The nanobody covered a mostly helical face of the actinomycete flagellar protein FliS, where hydrophobic side chains lay between acidic ones, beside a loop. Structures and outcomes alike were computed, so every statement about binding is a prediction from a modeled interface.

Target: MASDDARARYLSDRVLTASPAQRVVMLYDRLGLDITRARAAHEADDATLAATHVSHAVQIVAELRSSLNITTWKGAQDLASLYSYLLVKLLDAGRPEGAELLPHLATIVLDLRTAWGQAADDLSDERTHAAGGHLAGRVA

Starting nanobody: QVQLQESGGGLVQAGGSLRLSCAASGSTIEYSIVGWYRQAPGKQREFVAISLERSSYDAGSVKGRFTISRDNAKNTVYLQMNSLEPEDTAVYYCNVRRGFDEYWGQGTQVTVSA

Residues are numbered sequentially along each chain, not by an antibody scheme. All mutations were in the binder, each round starting from the best design so far.

The first round made R98V in CDR3, where the arginine had formed a salt bridge with target D122. The variant was predicted to bind better and was kept. Valine made no lasting contact, so the bridge was apparently dispensable, though the contacts did not explain the gain.

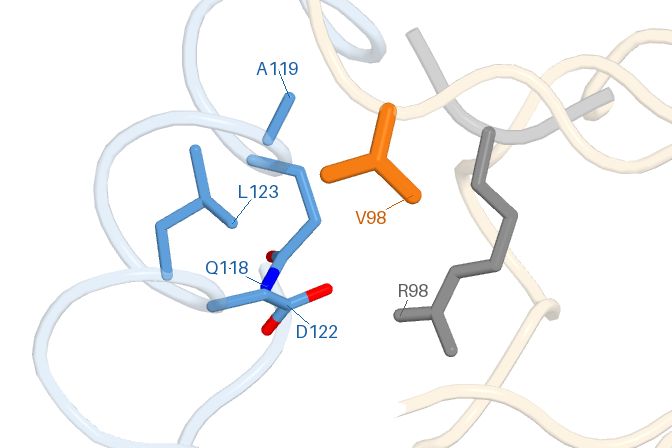
R98V near target A119 and D122, with the old side chain gray, the new one orange and target residues blue. Dashes in these pictures mark polar contacts in a single prediction; the text counts only contacts that most of the models share.

Round 2 combined D58Y in CDR2 with E102D in CDR3. D58 had no regular partner, while E102 had hydrogen-bonded to the backbone of target G75. The pair ranked far worse and was dropped. It could not be placed reliably on the target, and neither mutation could be blamed individually.

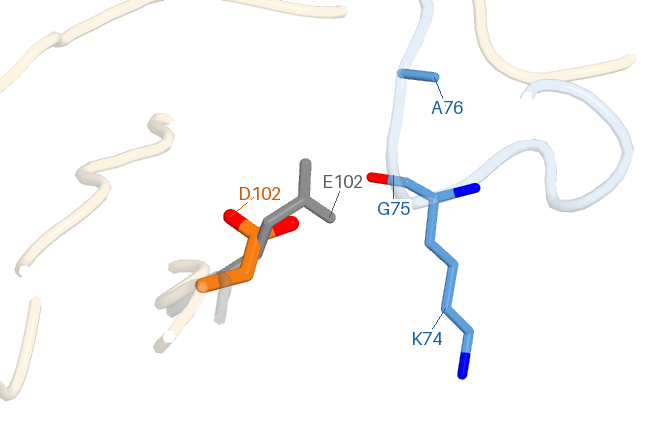
E102D overlaid on the earlier pose, beside target K74, G75 and A76.

Round 3 tried Y31Q and I33Y in CDR1, with V98W. Y31 had rested against target T114 and I33 against target A115, while V98 had been free. Predicted affinity was far lower, and the set was discarded. The binding position became uncertain; two enlarged side chains may have crowded the interface.

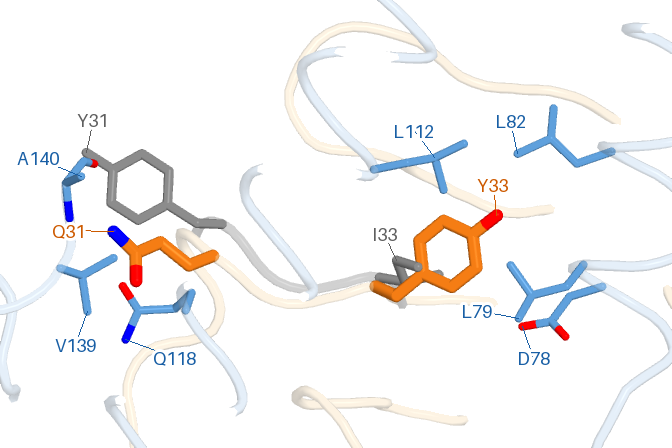
I33Y and Y31Q overlaid on the earlier pose, near target D78, L82 and Q118.

Round 4 brought T28S, Y57I and R97N. T28 had no lasting contact. Y57, in CDR2, had lain against target S81, L82 and Y85, hydrogen-bonding to the serine. R97, in CDR3, had bonded to the target's G75 backbone, formed a salt bridge with its D78 and touched its L79. The variant ranked better, and all three were carried forward.

The pose shifted. I57 met target L82, Y85 and I108, N97 hydrogen-bonded to target D78, and binder I33 gained target D78 and L82. S28 remained free. Smaller side chains may have let the hydrophobic surfaces settle together, but no mutation was isolated.

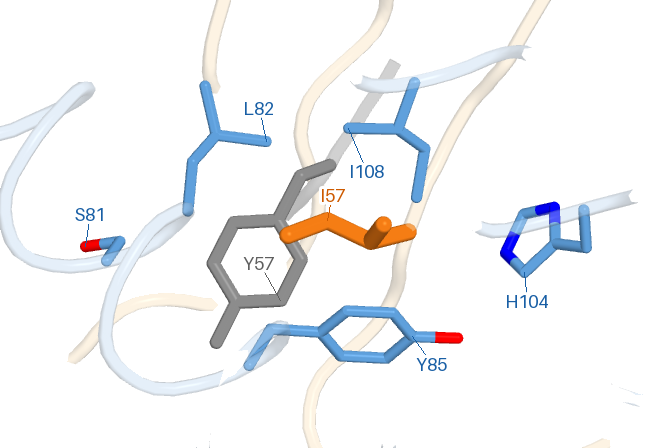
Y57I among target S81, L82, Y85 and I108.

Round 5 made E102D alone, where the glutamate now lay against target K74 and G75. It was predicted to be helpful and was retained. The aspartate hydrogen-bonded to the backbone of target Q77 and D78, despite the nearby charge of D78. The shorter carboxylate probably suited the backbone NH groups at the start of this helix. The round 2 loss may thus have reflected D58Y or the earlier background.

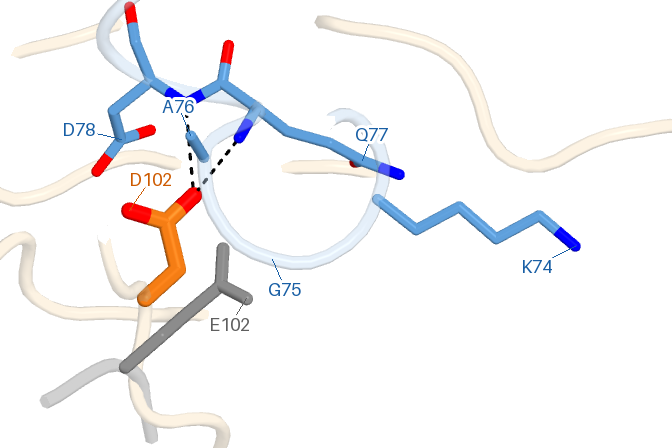
E102D beside target residues K74 to D78.

In round 6, S32K replaced a CDR1 serine that had no regular partner. The rank was essentially unchanged, and serine stayed. The lysine formed a salt bridge with target D122, again suggesting that this pairing was worth little, perhaps because water competed for the charges.

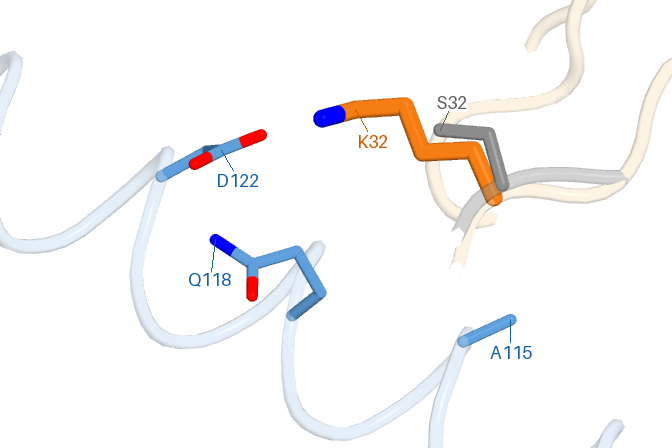
S32K near target A115, Q118 and D122.

Round 7 tested G99N at a CDR3 glycine that had grazed target L79, W116 and A119. The variant was predicted to bind far worse and was rejected. No dependable pose emerged. There may have been no room for a side chain, or the loop may have needed glycine's backbone freedom.

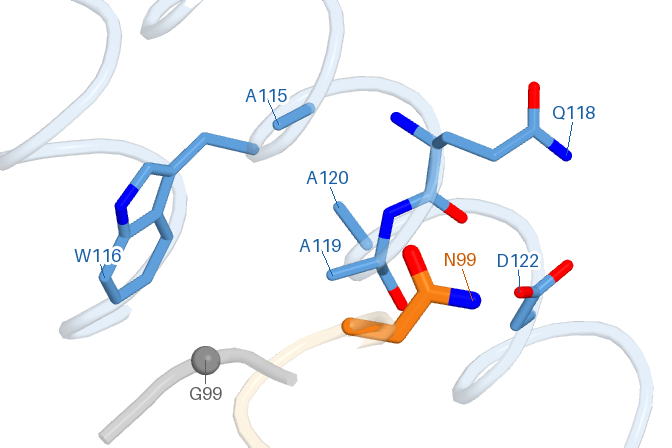
G99N overlaid on the earlier pose, near target A115, W116 and A119.

Round 8 combined Y31G, G35A and N97S. Y31 had contacted target T114, G35 had brushed target D78, and N97 had lain against target D78 and L79. The result was far inferior by the score and was set aside. S97 hydrogen-bonded to target D78 and A35 still brushed it, but G31 only grazed target A115, and binder I33 lost target L82 and A115. Thinner CDR1 packing was a plausible cause.

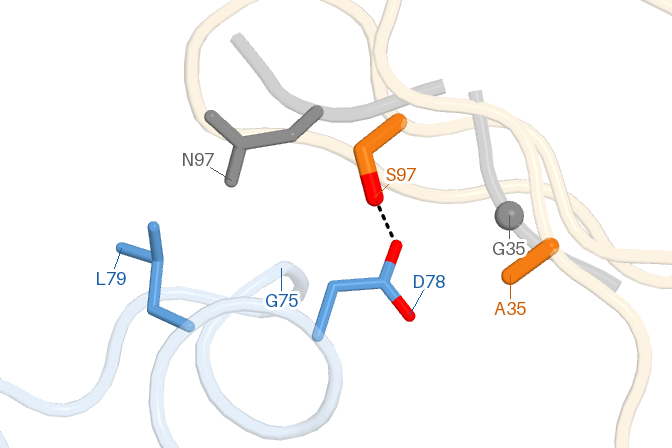
N97S and G35A near target G75, D78 and L79.

Round 9 paired S32K with D101L in CDR3; neither original residue had a lasting contact. Predicted affinity was about the same, and neither was adopted. This time K32 found no partner, and L101 merely skimmed target K74, apparently adding little.

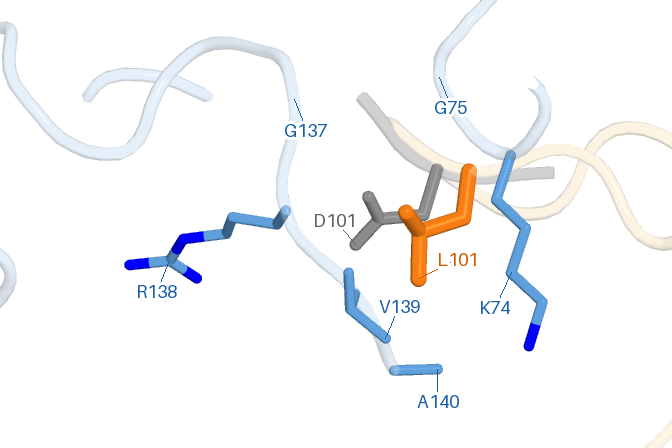
D101L near target K74, G75 and R138.

Round 10 made S56A in CDR2 together with N97H. S56 had lightly touched target H104, and N97 had sat against target D78 and L79. The pair ranked far worse and was dropped. A56 kept its light contact, but H97 only grazed target G75 and D78. The pose moved, and framework Y37 lost hydrogen bonds to target D78 and S81. The rigid histidine ring may have fitted poorly, though it was not tested alone.

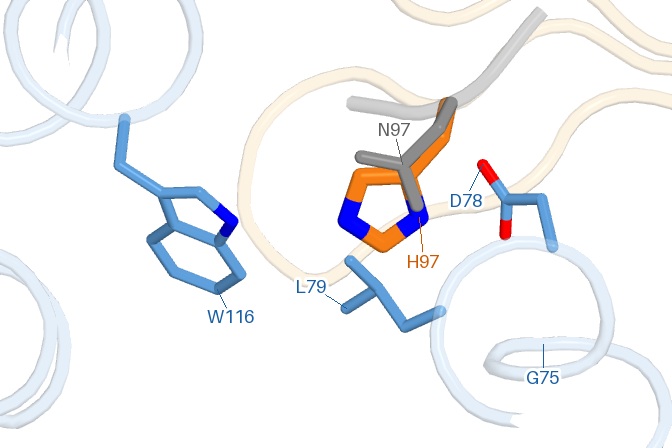
N97H near target G75, D78, L79 and W116.

Round 11 took D101L by itself, again replacing an aspartate with no regular partner. It was predicted to be very harmful and was not kept. The model gave no trustworthy placement, and the contacts did not explain why the same leucine had been tolerated alongside S32K.

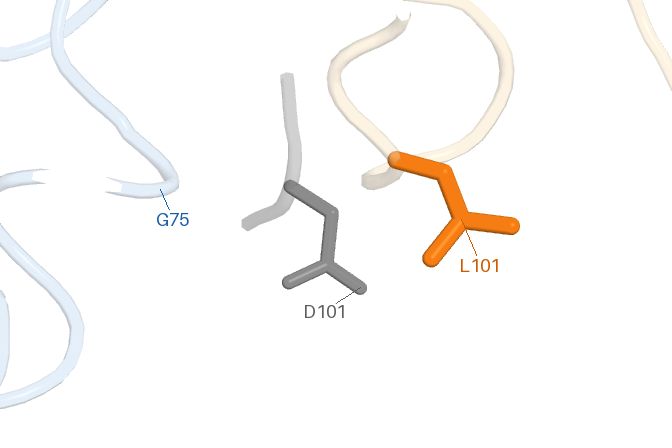
D101L overlaid on the earlier pose, beside target G75.

Round 12 introduced I33V, N95Y and D101S. I33 had contacted target D78, L82 and A115, N95 in CDR3 had brushed target D78, and D101 had been free. The variant was predicted to bind much worse and was discarded. Its pose was unresolved. Lost packing at 33 or crowding at 95 could have contributed, as could the change at 101.

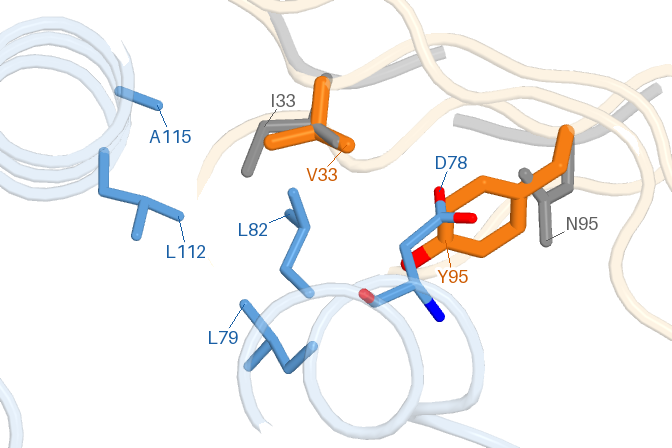
I33V and N95Y overlaid on the earlier pose, near target D78, L82 and A115.

In round 13, E53L removed a CDR2 charge that had sat near the like charge of target D111. It was predicted to be harmless but no improvement, so glutamate remained. Leucine only skimmed target D111 and T114, suggesting that the repulsion had cost little.

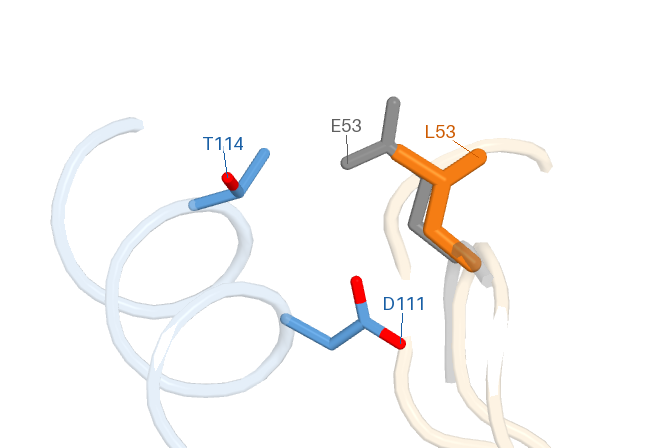
E53L beside target D111 and T114.

Round 14 tried D102Y. The aspartate had nestled against target G75, A76 and D78, bonding to the backbone of target Q77 and D78. Predicted affinity was far lower, and aspartate stayed. Tyrosine contacted only target G75. Those backbone bonds had probably outweighed any charge repulsion.

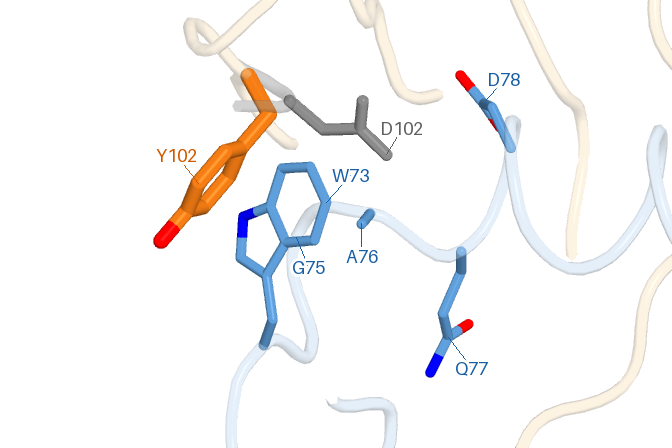
D102Y near target G75, A76, Q77 and D78.

Round 15 combined G26A, at a CDR1 position without lasting contact, and F100N in CDR3, where the ring had lain against target P20, V24 and W116. The variant was superior by the score and was kept. A26 stayed free. N100 retained target W116 and formed a backbone-to-backbone hydrogen bond with target A76, while D102 gained one with target K74. Closer pairing of the loops may have repaid the lost aromatic contact, although G26A could also have contributed.

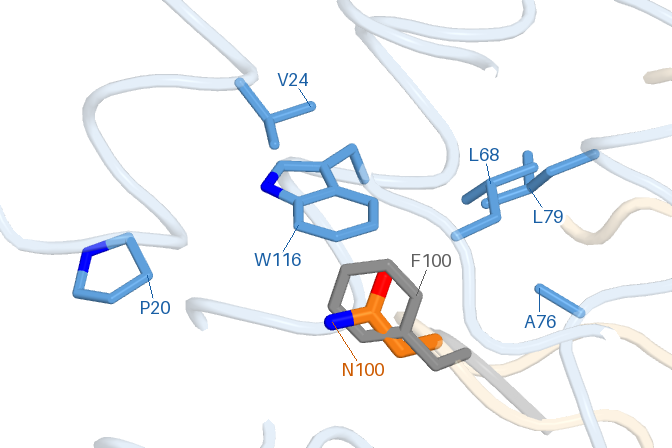
F100N among target P20, V24, A76 and W116.

That design was the best overall, carrying G26A, T28S, Y57I, R97N, R98V, F100N and E102D. It ranked far better than the start, with a confidently predicted interface.

Final nanobody: QVQLQESGGGLVQAGGSLRLSCAASASSIEYSIVGWYRQAPGKQREFVAISLERSSIDAGSVKGRFTISRDNAKNTVYLQMNSLEPEDTAVYYCNVNVGNDDYWGQGTQVTVSA

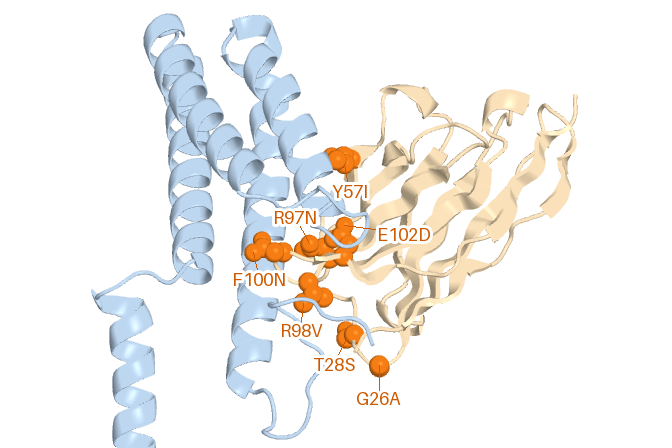
The final complex, with the target pale blue, the binder pale orange and the mutated side chains as orange spheres.

The predictions favored a binder that surrounded target D78 with neutral polar groups from Y37, N95 and N97, and covered target L82 with aliphatic I33, I50, L52 and I57. Binder Y31 rested on target T114, while R54 and S55 supplied a salt bridge and hydrogen bonds to target D111. Several of these residues were never mutated, so their support came from contacts alone.

In CDR3, the predictions favored glycine at 99 and short polar residues at 100 and 102 that bonded to the target backbone from K74 to D78, with the clearest evidence for D102. A salt bridge to target D122 and removal of the charge at binder 53 brought no predicted benefit. The models disfavored asparagine at 99, tyrosine at 102, leucine alone at 101, and combinations that altered Y31 or I33 or put rings at 95 or 97.